# Shaping an antibody Fv against a KilA-N domain protein

The target is a KilA-N DNA-binding domain-containing protein from Rhodobacterales, possibly just one domain of it.

Target sequence: MSAAKFGRSVGLRDHGGFIALIEAGHVSAIRQKNPKTGRQQYWLSEEEIASFHGRFVTLTTLSNETGHHRNTLKSLLEASRVARFSQDDRDFGANFLREEAIAALQ

Starting Fv, VH and VL: VH: QVQLQESGPGLVKPSETLSLTCTVSGGSISDFDYPWTWIRQSPGKGLEWIGHILTPRFAVYNPSLKSRLTISIDTSKTQFSLKLSSVTAADTAIYYCVRMVYPVWLDIWGQGTMVTVSS VL: DIQMTQSPSSLSASVGDRVTITCQASQDISSKLNWYQQKPGKAPKLLIYDADELQTGVPSRFSGSGSGTDFTFTISSLQPEDIATYFCQHGLNGAGAFGGGTKVEIK

Backbone model:
């Protein structure tokens, strides 16, 4: 599955979002040149998709998993002081460490 | 290798409560932080999603079953359970426990357990 | 609720035939549709996810296509081991609905 397709499916922006997680070394992916366009692209195996979900949630995936609206979940995470996942004052969108998000929803 | 196994009585009397447990094995404790799903299969309704659970606070139920349905999770035992009250013959089915992985797939299935509702 | 209408309910074909199964969603589900194979006495097995992504280890004669409301599953050359019931399923909004299934048999 292409990283661009997967990132959109979990509700993250392409630039400064899911692709940035890969480039920062937080998500494993295969880098390949697209033979049709000549552009470098990232691809995820089923194992790498499962690894993302094991470490992270997004408001989109957490909404699917809990059955609650993303605004409700955002408020619950804020009340528990769970911040967006960030590195060096850079966030990657509405992306959170799974362990922290799950603990806040206990 | 994560494995799922359903357990519980195969025969339940009408009006009583159906109770099943799914045991998750073959993984680390952190592998238990996924949504765990109950699905059933009957000749009359085919495959039907019952509900899933992420944490004790957050269970999601099929609206048609919600009034009779409780799904519970015990992370310390790596188990989750189904209770369906006031059963009728329409609840006769094979019951599966399944791991859900967003965006799309039900990737690890138990072998299924047959539950018959009969007097 | 999103309903899935799967057709046909059953079909018979010869070995080597092209088999086509369709699913229609009651509203736009983008590409969020999966296809499962169930052999008698077994749990369903995922074949295709996100409309057209082939699960690792699934033979290339299986394919999927579609987006929005109309989806197609194809077996390009039916083999004897493909005797099974096939199901579509969507995973939107935390609630998954299945199609009614298509029983595939060899003539």
């Amino acid at each position: 599955m292409s990283a661009a397709k997967f990132g959109r499916s979990v509700g993250l922006r392409d630039h400064g979002g899911f692709i940035a997680l890969i480039e920062a070394g937080h998500v494993s992916a295969i880098r390949q040149k697209n033979p049709k366009t000549g552009r470098q692209q990232y691809w995820l195996s089923e194992e790498e998709i499962a690894s993302f979900h094991g470490r992270f949630v997004t408001l989109t995936t957490l909404s699917n998993e809990t059955g609650h609206h993303r605004n409700t979940l955002k408020s619950l995470l804020e009340a528990s002081r769970v911040a967006r996942f960030s590195q060096d004052d850079r966030d990657f969108g509405a992306n959170f460490l799974r362990e922290e998000a799950i603990a806040a929803l206990q | 290798q994560v494995q799922l196994q359903e357990s519980g009585p195969g025969l339940v009397k009408p009006s009583e409560t159906l109770s099943l447990t799914c045991t998750v094995s073959g993984g680390s404790i952190s592998d238990f932080d996924y949504p765990w799903t109950w699905i059933r299969q009957s000749p009359g309704k085919g495959l039907e999603w019952i509900g899933h659970i992420l944490t004790p606070r957050f269970a999601v139920y099929n609206p048609s079953l919600k009034s009779r349905l409780t799904i519970s999770i015990d992370t310390s035992k790596t188990q989750f359970s189904l209770k369906l009250s006031s059963v009728t013959a329409a609840d006769t089915a094979i019951y599966y426990c399944v791991r859900m992985v967003y965006p799309v797939w039900l990737d690890i299935w138990g072998q299924g357990t047959m539950v018959t509702v009969s007097s | 609720d999103i309903q899935m209408t799967q057709s046909p309910s059953s079909l018979s074909a010869s070995v080597g035939d092209r088999v086509t199964i369709t699913c229609q969603a009651s509203q736009d589900i983008s590409s969020k549709l999966n296809w499962y194979q169930q052999k008698p006495g077994k749990a369903p097995k995922l074949l295709i996810y996100d409309a057209d992504e082939l699960q690792t280890g699934v033979p290339s004669r299986f394919s999927g296509s579609g987006s929005g409301t109309d989806f197609t599953f194809t077996i390009s050359s039916l083999q004897p081991e493909d005797i099974a019931t096939y199901f579509c399923q969507h995973g939107l909004n935390g609630a998954g609905a299945f199609g009614g299934g298509t029983k595939v048999e060899i003539k």

The site is mostly helical. VL meets Met1, Lys5 and Glu46, while VH covers His53, the stretch around Glu65, and the C-terminal region from Arg98 to Gln106. Binder residues are always marked VH or VL, and unmarked residues belong to the target. Numbering is sequential along each chain.

All structures and outcomes here are computed, not measured. Each step is compared with the parent, the best design up to that point.

## Step 1

Versus the parent, VH F32G/Y102G with VL E53D is predicted to bind better. VH Gly32 gains a backbone hydrogen bond to Arg98, where phenylalanine had no lasting contact. VL Asp53 keeps the Met1 contact and Lys5 salt bridge.

Removing VH Tyr102 sacrifices hydrogen bonds to Ser9 and His53 and most of the surrounding packing, and VH Pro103 leaves Phe6. The ring may cost more to accommodate than its contacts repay, although the changes cannot be separated here. All three are carried forward.

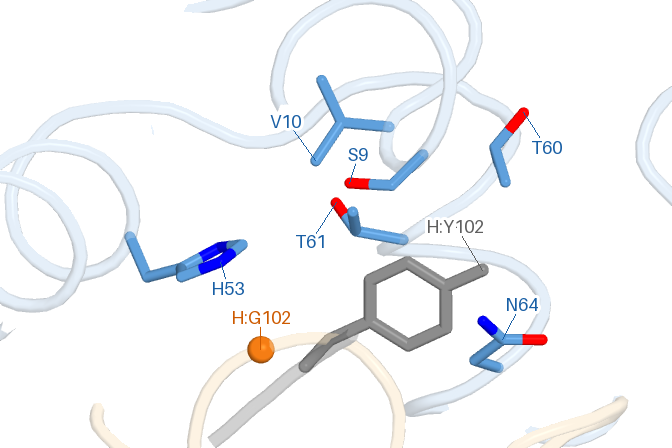
VH Y102G near Ser9, His53, Thr61 and Asn64, with the old side chain gray, the new one orange and target residues blue. Here and below, any dashes link polar atoms that lie close in one sampled model; a bond that most other predictions lack is treated as absent in the text.

## Step 2

The predicted effect of VH L54M/V60R with VL G94L is to reduce binding sharply. In the parent, VH Leu54 rests against Glu65 and Ile102, VH Val60 meets Thr66 and Gly67, and VL Gly94 grazes Asn64. The variant cannot be placed reliably, so crowding by its longer side chains is only a possibility. The parent stays.

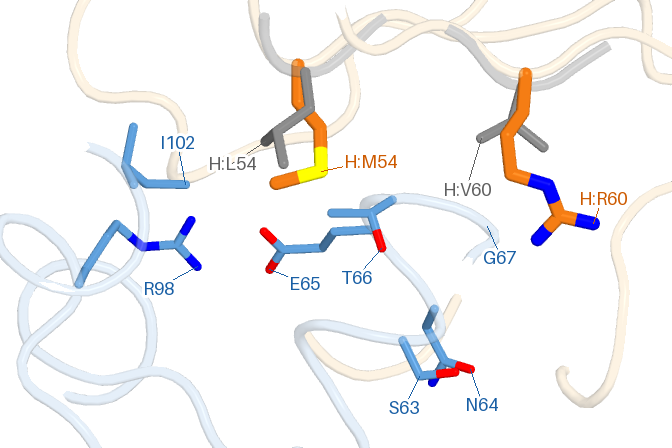
VH L54M/V60R laid onto the parent's pose, near Glu65, Thr66, Gly67 and Ile102.

## Step 3

When VH W105S with VL K32N/D50W/D53E is modeled, the complex is stabilized. VL Trp50 gives up aspartate's salt bridge and backbone hydrogen bond to Lys5 but spreads across Met1, Lys5 and Ser9. VL Glu53 keeps its salt bridge and now also lies against Lys5, so the charge still has a partner.

VL Asn32 loses lysine's hydrogen bond to Ser9, and VH Ser105 loses the Ile49 contact. Elsewhere, VL Gly94 forms a main-chain hydrogen bond with Asn64, and VH Thr55 reaches Ile102 and Gln106. This variant becomes the parent.

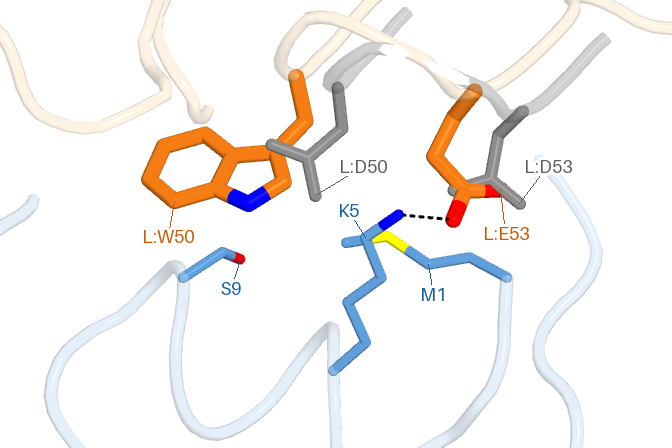
VL D50W/D53E beside Met1, Lys5 and Ser9.

## Step 4

Compared with the parent, VL N32F/E53D/G96L is expected to bind worse. VL Phe32 finds Ser9, but VL Leu96 makes no persistent contact. The shorter VL Asp53 retains the Lys5 salt bridge without the accompanying packing. VH Thr55 also leaves Ile102 and Gln106, and VH Val101 leaves Ala50. These losses may outweigh the gains, and the changes are dropped.

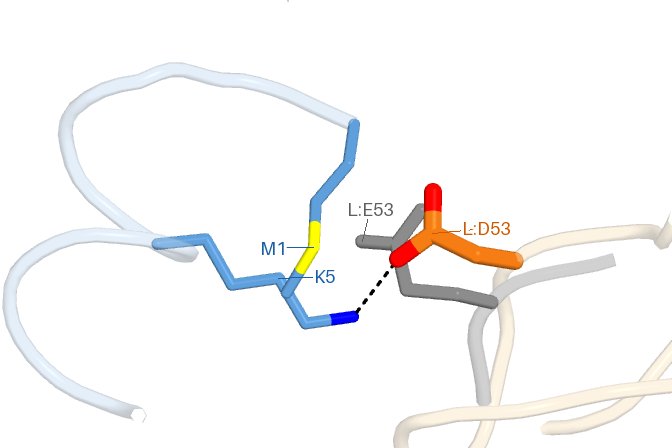
VL E53D beside Met1 and Lys5.

## Step 5

What VH V60P/G102R with VL Y49F does to predicted binding is reduce it. VH Arg102 forms a salt bridge with Glu65 but brings its positive charge close to Arg98, which may cancel the benefit. VH Pro60 settles against Thr66 and Gly67. VL Phe49, lacking tyrosine's hydroxyl, no longer holds Glu46 and Ile49. The parent is retained.

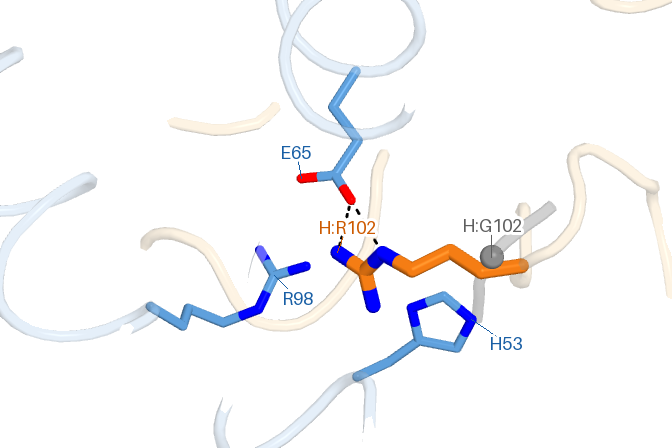
VH G102R among His53, Glu65 and Arg98.

## Step 6

When VH F58L is modeled, the complex becomes more stable. Phenylalanine lies against Thr66 and Leu105, whereas leucine only brushes them, and VH Thr55 loses Ile102. The gain belongs to this single change, yet the contacts do not explain it. VH Leu58 is carried forward.

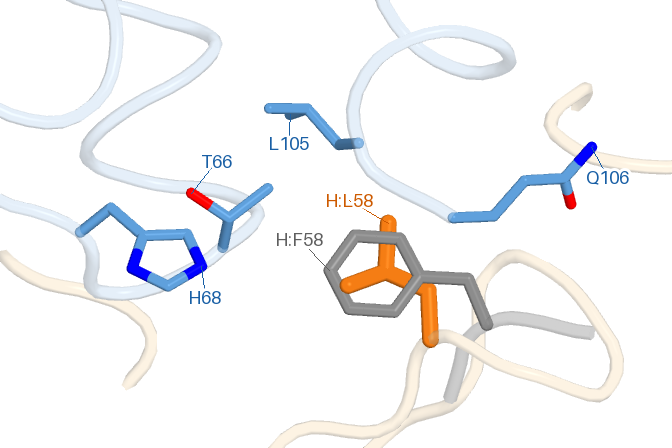
VH F58L near Thr66, His68, Leu105 and Gln106.

## Step 7

Versus the parent, VH G32E/L54G with VL N32S is predicted to bind far worse. No dependable binding arrangement emerges. VH Gly54 lacks the side chain that covered Glu65 and Ile102, and VH Glu32 replaces the glycine bonded to Arg98. Either seems a likelier cause than losing VL Asn32, which only skimmed Asn64. None is kept.

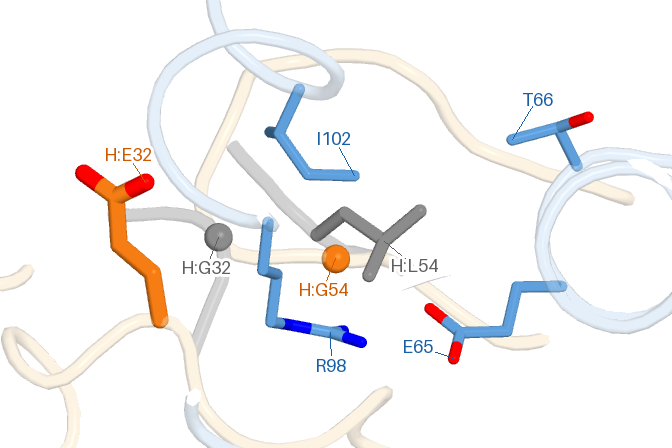
VH G32E/L54G laid onto the parent's pose, near Glu65, Thr66, Arg98 and Ile102.

## Step 8

The computed effect of VH V101I/G102Y with VL W50D is a large reduction in binding. VH Ile101 loses valine's contact with Ala50. The restored VH Tyr102 leans on His53 without recovering its original hydrogen bonds. VL Asp50 keeps Met1 and makes a backbone hydrogen bond to Lys5, but tryptophan's packing over Lys5 and Ser9 disappears. Both chains may contribute, and the parent stays.

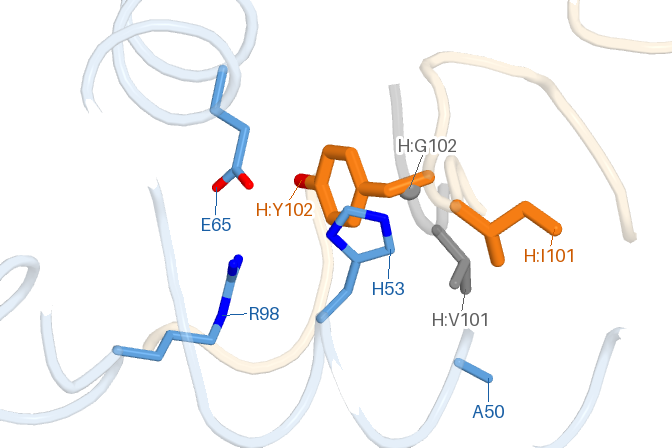
VH V101I/G102Y near Ala50, His53, Glu65 and Arg98.

## Step 9

When VH D33E/L58F with VL G91M is modeled, the complex is strongly destabilized. VH Glu33 loses aspartate's backbone hydrogen bond to Arg98. VH Phe58 returns to Thr66 and Leu105, while VL Met91, like glycine, scarcely reaches Asn64. Contacts with Glu46, Ala50 and Gln106 also lapse, suggesting a shift across the interface. The changes are discarded.

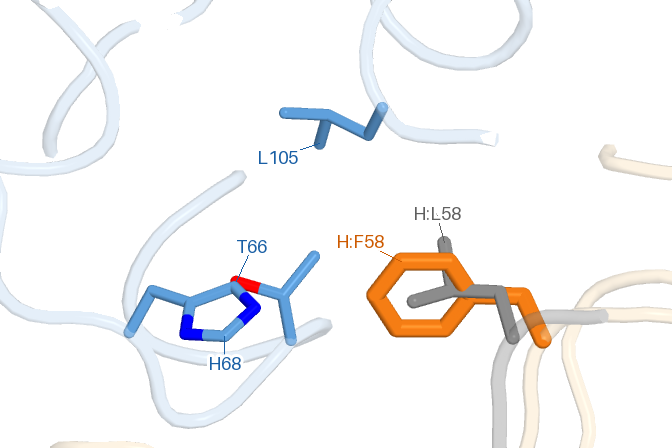
VH L58F near Thr66, His68 and Leu105.

## Step 10

Against the parent, VL W50D alone is predicted to bind far worse. Aspartate touches Met1 and makes a backbone hydrogen bond to Lys5, but forms no salt bridge here and leaves Ser9 behind. The broad indole ring probably suits this patch because methionine and the hydrocarbon stem of lysine both offer nonpolar surface. This change could account for much of the loss in step 8. VL Trp50 stays.

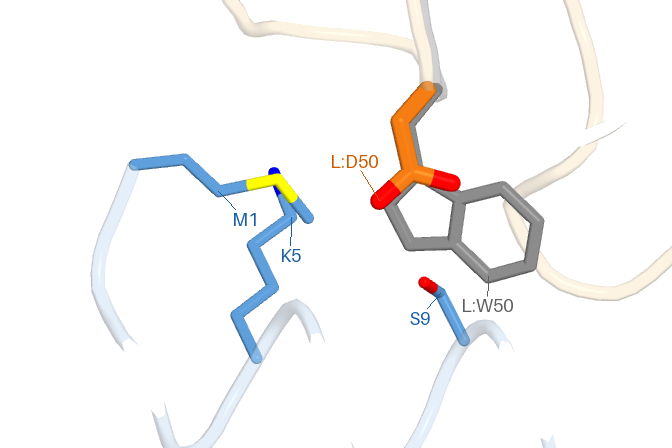
VL W50D beside Met1, Lys5 and Ser9.

## Step 11

VL L54F/G91F/G94V does essentially nothing to predicted binding. VL Phe54 and VL Phe91 remain at the fringes of Glu46 and Asn64, respectively. VL Val94 trades the main-chain hydrogen bond with Asn64 for packing against Glu65 and Gly67, and VH Pro103 gains Thr61. The exchange appears roughly even, and the parent is kept.

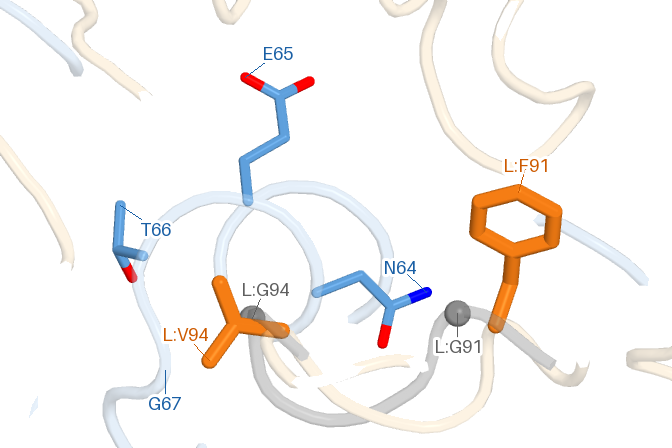
VL G91F/G94V along Asn64, Glu65, Thr66 and Gly67.

## Step 12

When VH G102F is modeled, the complex is destabilized. The ring contacts His53 and Glu65, where glycine only grazed His53. However, VH Asp33 loses its bond to Arg98, VH Val101 leaves Ala50, and VL Gln55 leaves Glu46. Bulk here seems to buy local contact at the expense of the wider fit, consistent with the tyrosine and arginine variants. VH Gly102 remains.

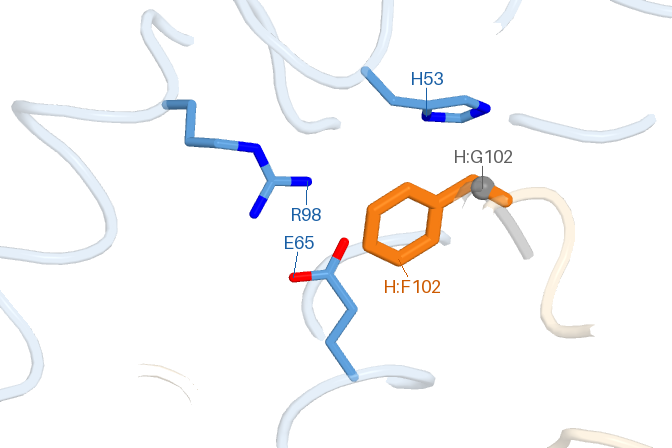
VH G102F among His53, Glu65 and Arg98.

## Step 13

Versus the parent, VH T55Y/L58F with VL G91S is expected to bind much worse. VH Tyr55 loses threonine's hydrogen bond and packing with Gln106, and only brushes Ile102. VH Phe58 contacts Thr66, Leu105 and Gln106, while VL Ser91 has no regular partner. VH Arg57 also leaves Gln106, and VH Asp33 loses its bond to Arg98. The lost hydrogen bonds may matter more than the added aromatic surface. The parent stands.

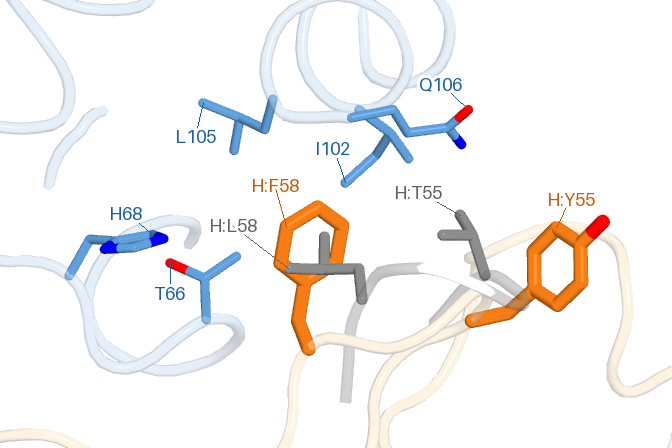
VH T55Y/L58F near Thr66, Ile102, Leu105 and Gln106.

## Step 14

The predicted effect of VH G32D is to reduce binding. An acid might seem a natural partner for Arg98, but aspartate forms no salt bridge and loses glycine's backbone hydrogen bond. New contacts from VH Tyr34 to Ala50 and VH Gly102 to His53 do not compensate. A very small residue probably lets the main chain approach Arg98, and glycine is retained.

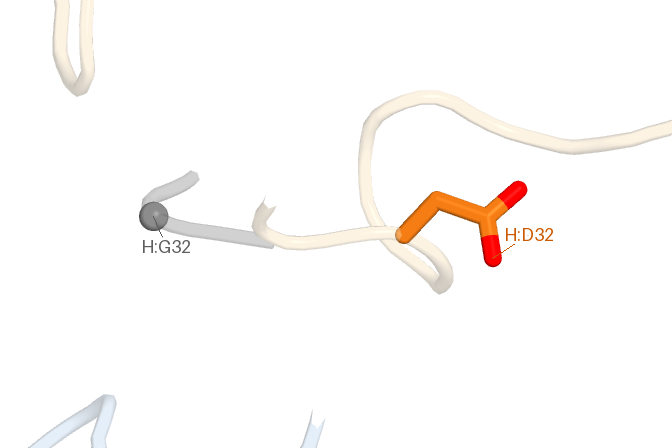
VH G32D, with the parent laid onto the new pose and no target residue close enough to draw.

## Step 15

When VH D33S/S105W with VL Q55R is modeled, the complex is stabilized. VL Arg55 keeps glutamine's packing against Glu46 and adds a salt bridge. VH Trp105 restores the hydrophobic contact with Ile49 lost in step 3. VH Ser33 exchanges the Arg98 hydrogen bond for contact with Gly54.

VH Pro103 also settles against Thr61, Asn64 and Glu65, while VH Pro35 leaves Glu65. Charge pairing and nonpolar burial are both plausible contributors, but neither is isolated. All three changes are carried forward.

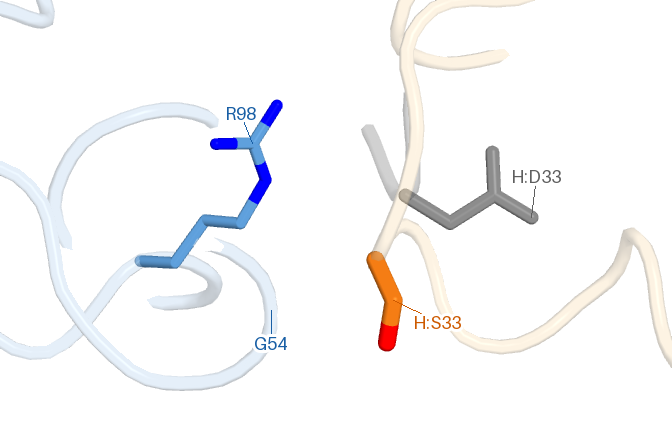
VH D33S near Gly54 and Arg98.

## Step 16

Compared with the parent, VH G32A/L54F with VL T56N is predicted to bind about equally well. VH Ala32 preserves the backbone bond to Arg98 and touches Ile102. VH Phe54 adds Thr66 to leucine's contacts. VL Asn56 keeps the backbone bond to Glu46 but loses threonine's side-chain hydrogen bond. Gains and losses may cancel, and the parent stays.

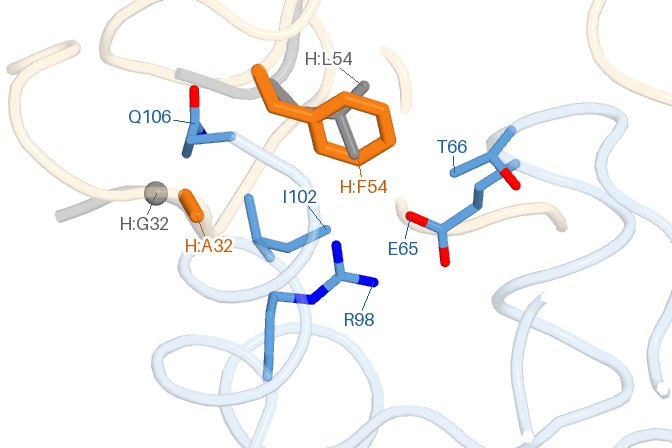
VH G32A/L54F near Glu65, Thr66, Arg98 and Ile102.

## The resulting design

The best design comes from step 15 and carries VH F32G/D33S/F58L/Y102G and VL K32N/D50W/Q55R. It is predicted to bind far better than the starting Fv, and its interface is modeled with confidence.

Final sequence: VH: QVQLQESGPGLVKPSETLSLTCTVSGGSISDGSYPWTWIRQSPGKGLEWIGHILTPRLAVYNPSLKSRLTISIDTSKTQFSLKLSSVTAADTAIYYCVRMVGPVWLDIWGQGTMVTVSS VL: DIQMTQSPSSLSASVGDRVTITCQASQDISSNLNWYQQKPGKAPKLLIYWADELRTGVPSRFSGSGSGTDFTFTISSLQPEDIATYFCQHGLNGAGAFGGGTKVEIK

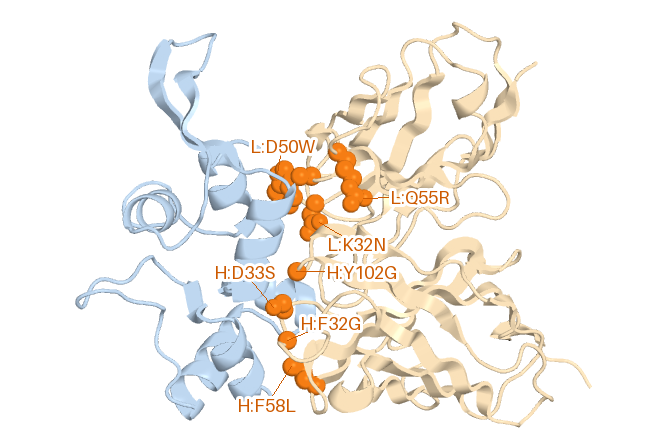
The final complex, with the target pale blue, the binder pale orange and side chains that differ from the start as orange spheres.

## What the target wants

On the VL side, the predictions favor a broad aromatic residue, VL Trp50, over Met1, Lys5 and Ser9, with acidic VL Asp52 and VL Glu53 pairing with the lysine. The favored design meets Glu46 with a positive charge at VL Arg55 and a hydroxyl at VL Thr56, and covers Ile49 with VL Tyr49 and VH Trp105. Support for these last four comes only from combined changes.

On the VH side, the predictions often favor smaller residues: glycine or perhaps alanine at VH 32 for the backbone bond to Arg98, glycine at VH 102 beside His53, and leucine over phenylalanine at VH 58. They are also consistent with keeping a hydrophobic side chain at VH 54 against Glu65 and Ile102, VH Val101 on Ala50, and VH Thr55 bonded to Gln106.

The changes to avoid are bulk at VH 102 and aspartate at VH 32 or VL 50. On this surface, neither added local contact nor an opposite charge nearby guarantees better predicted binding.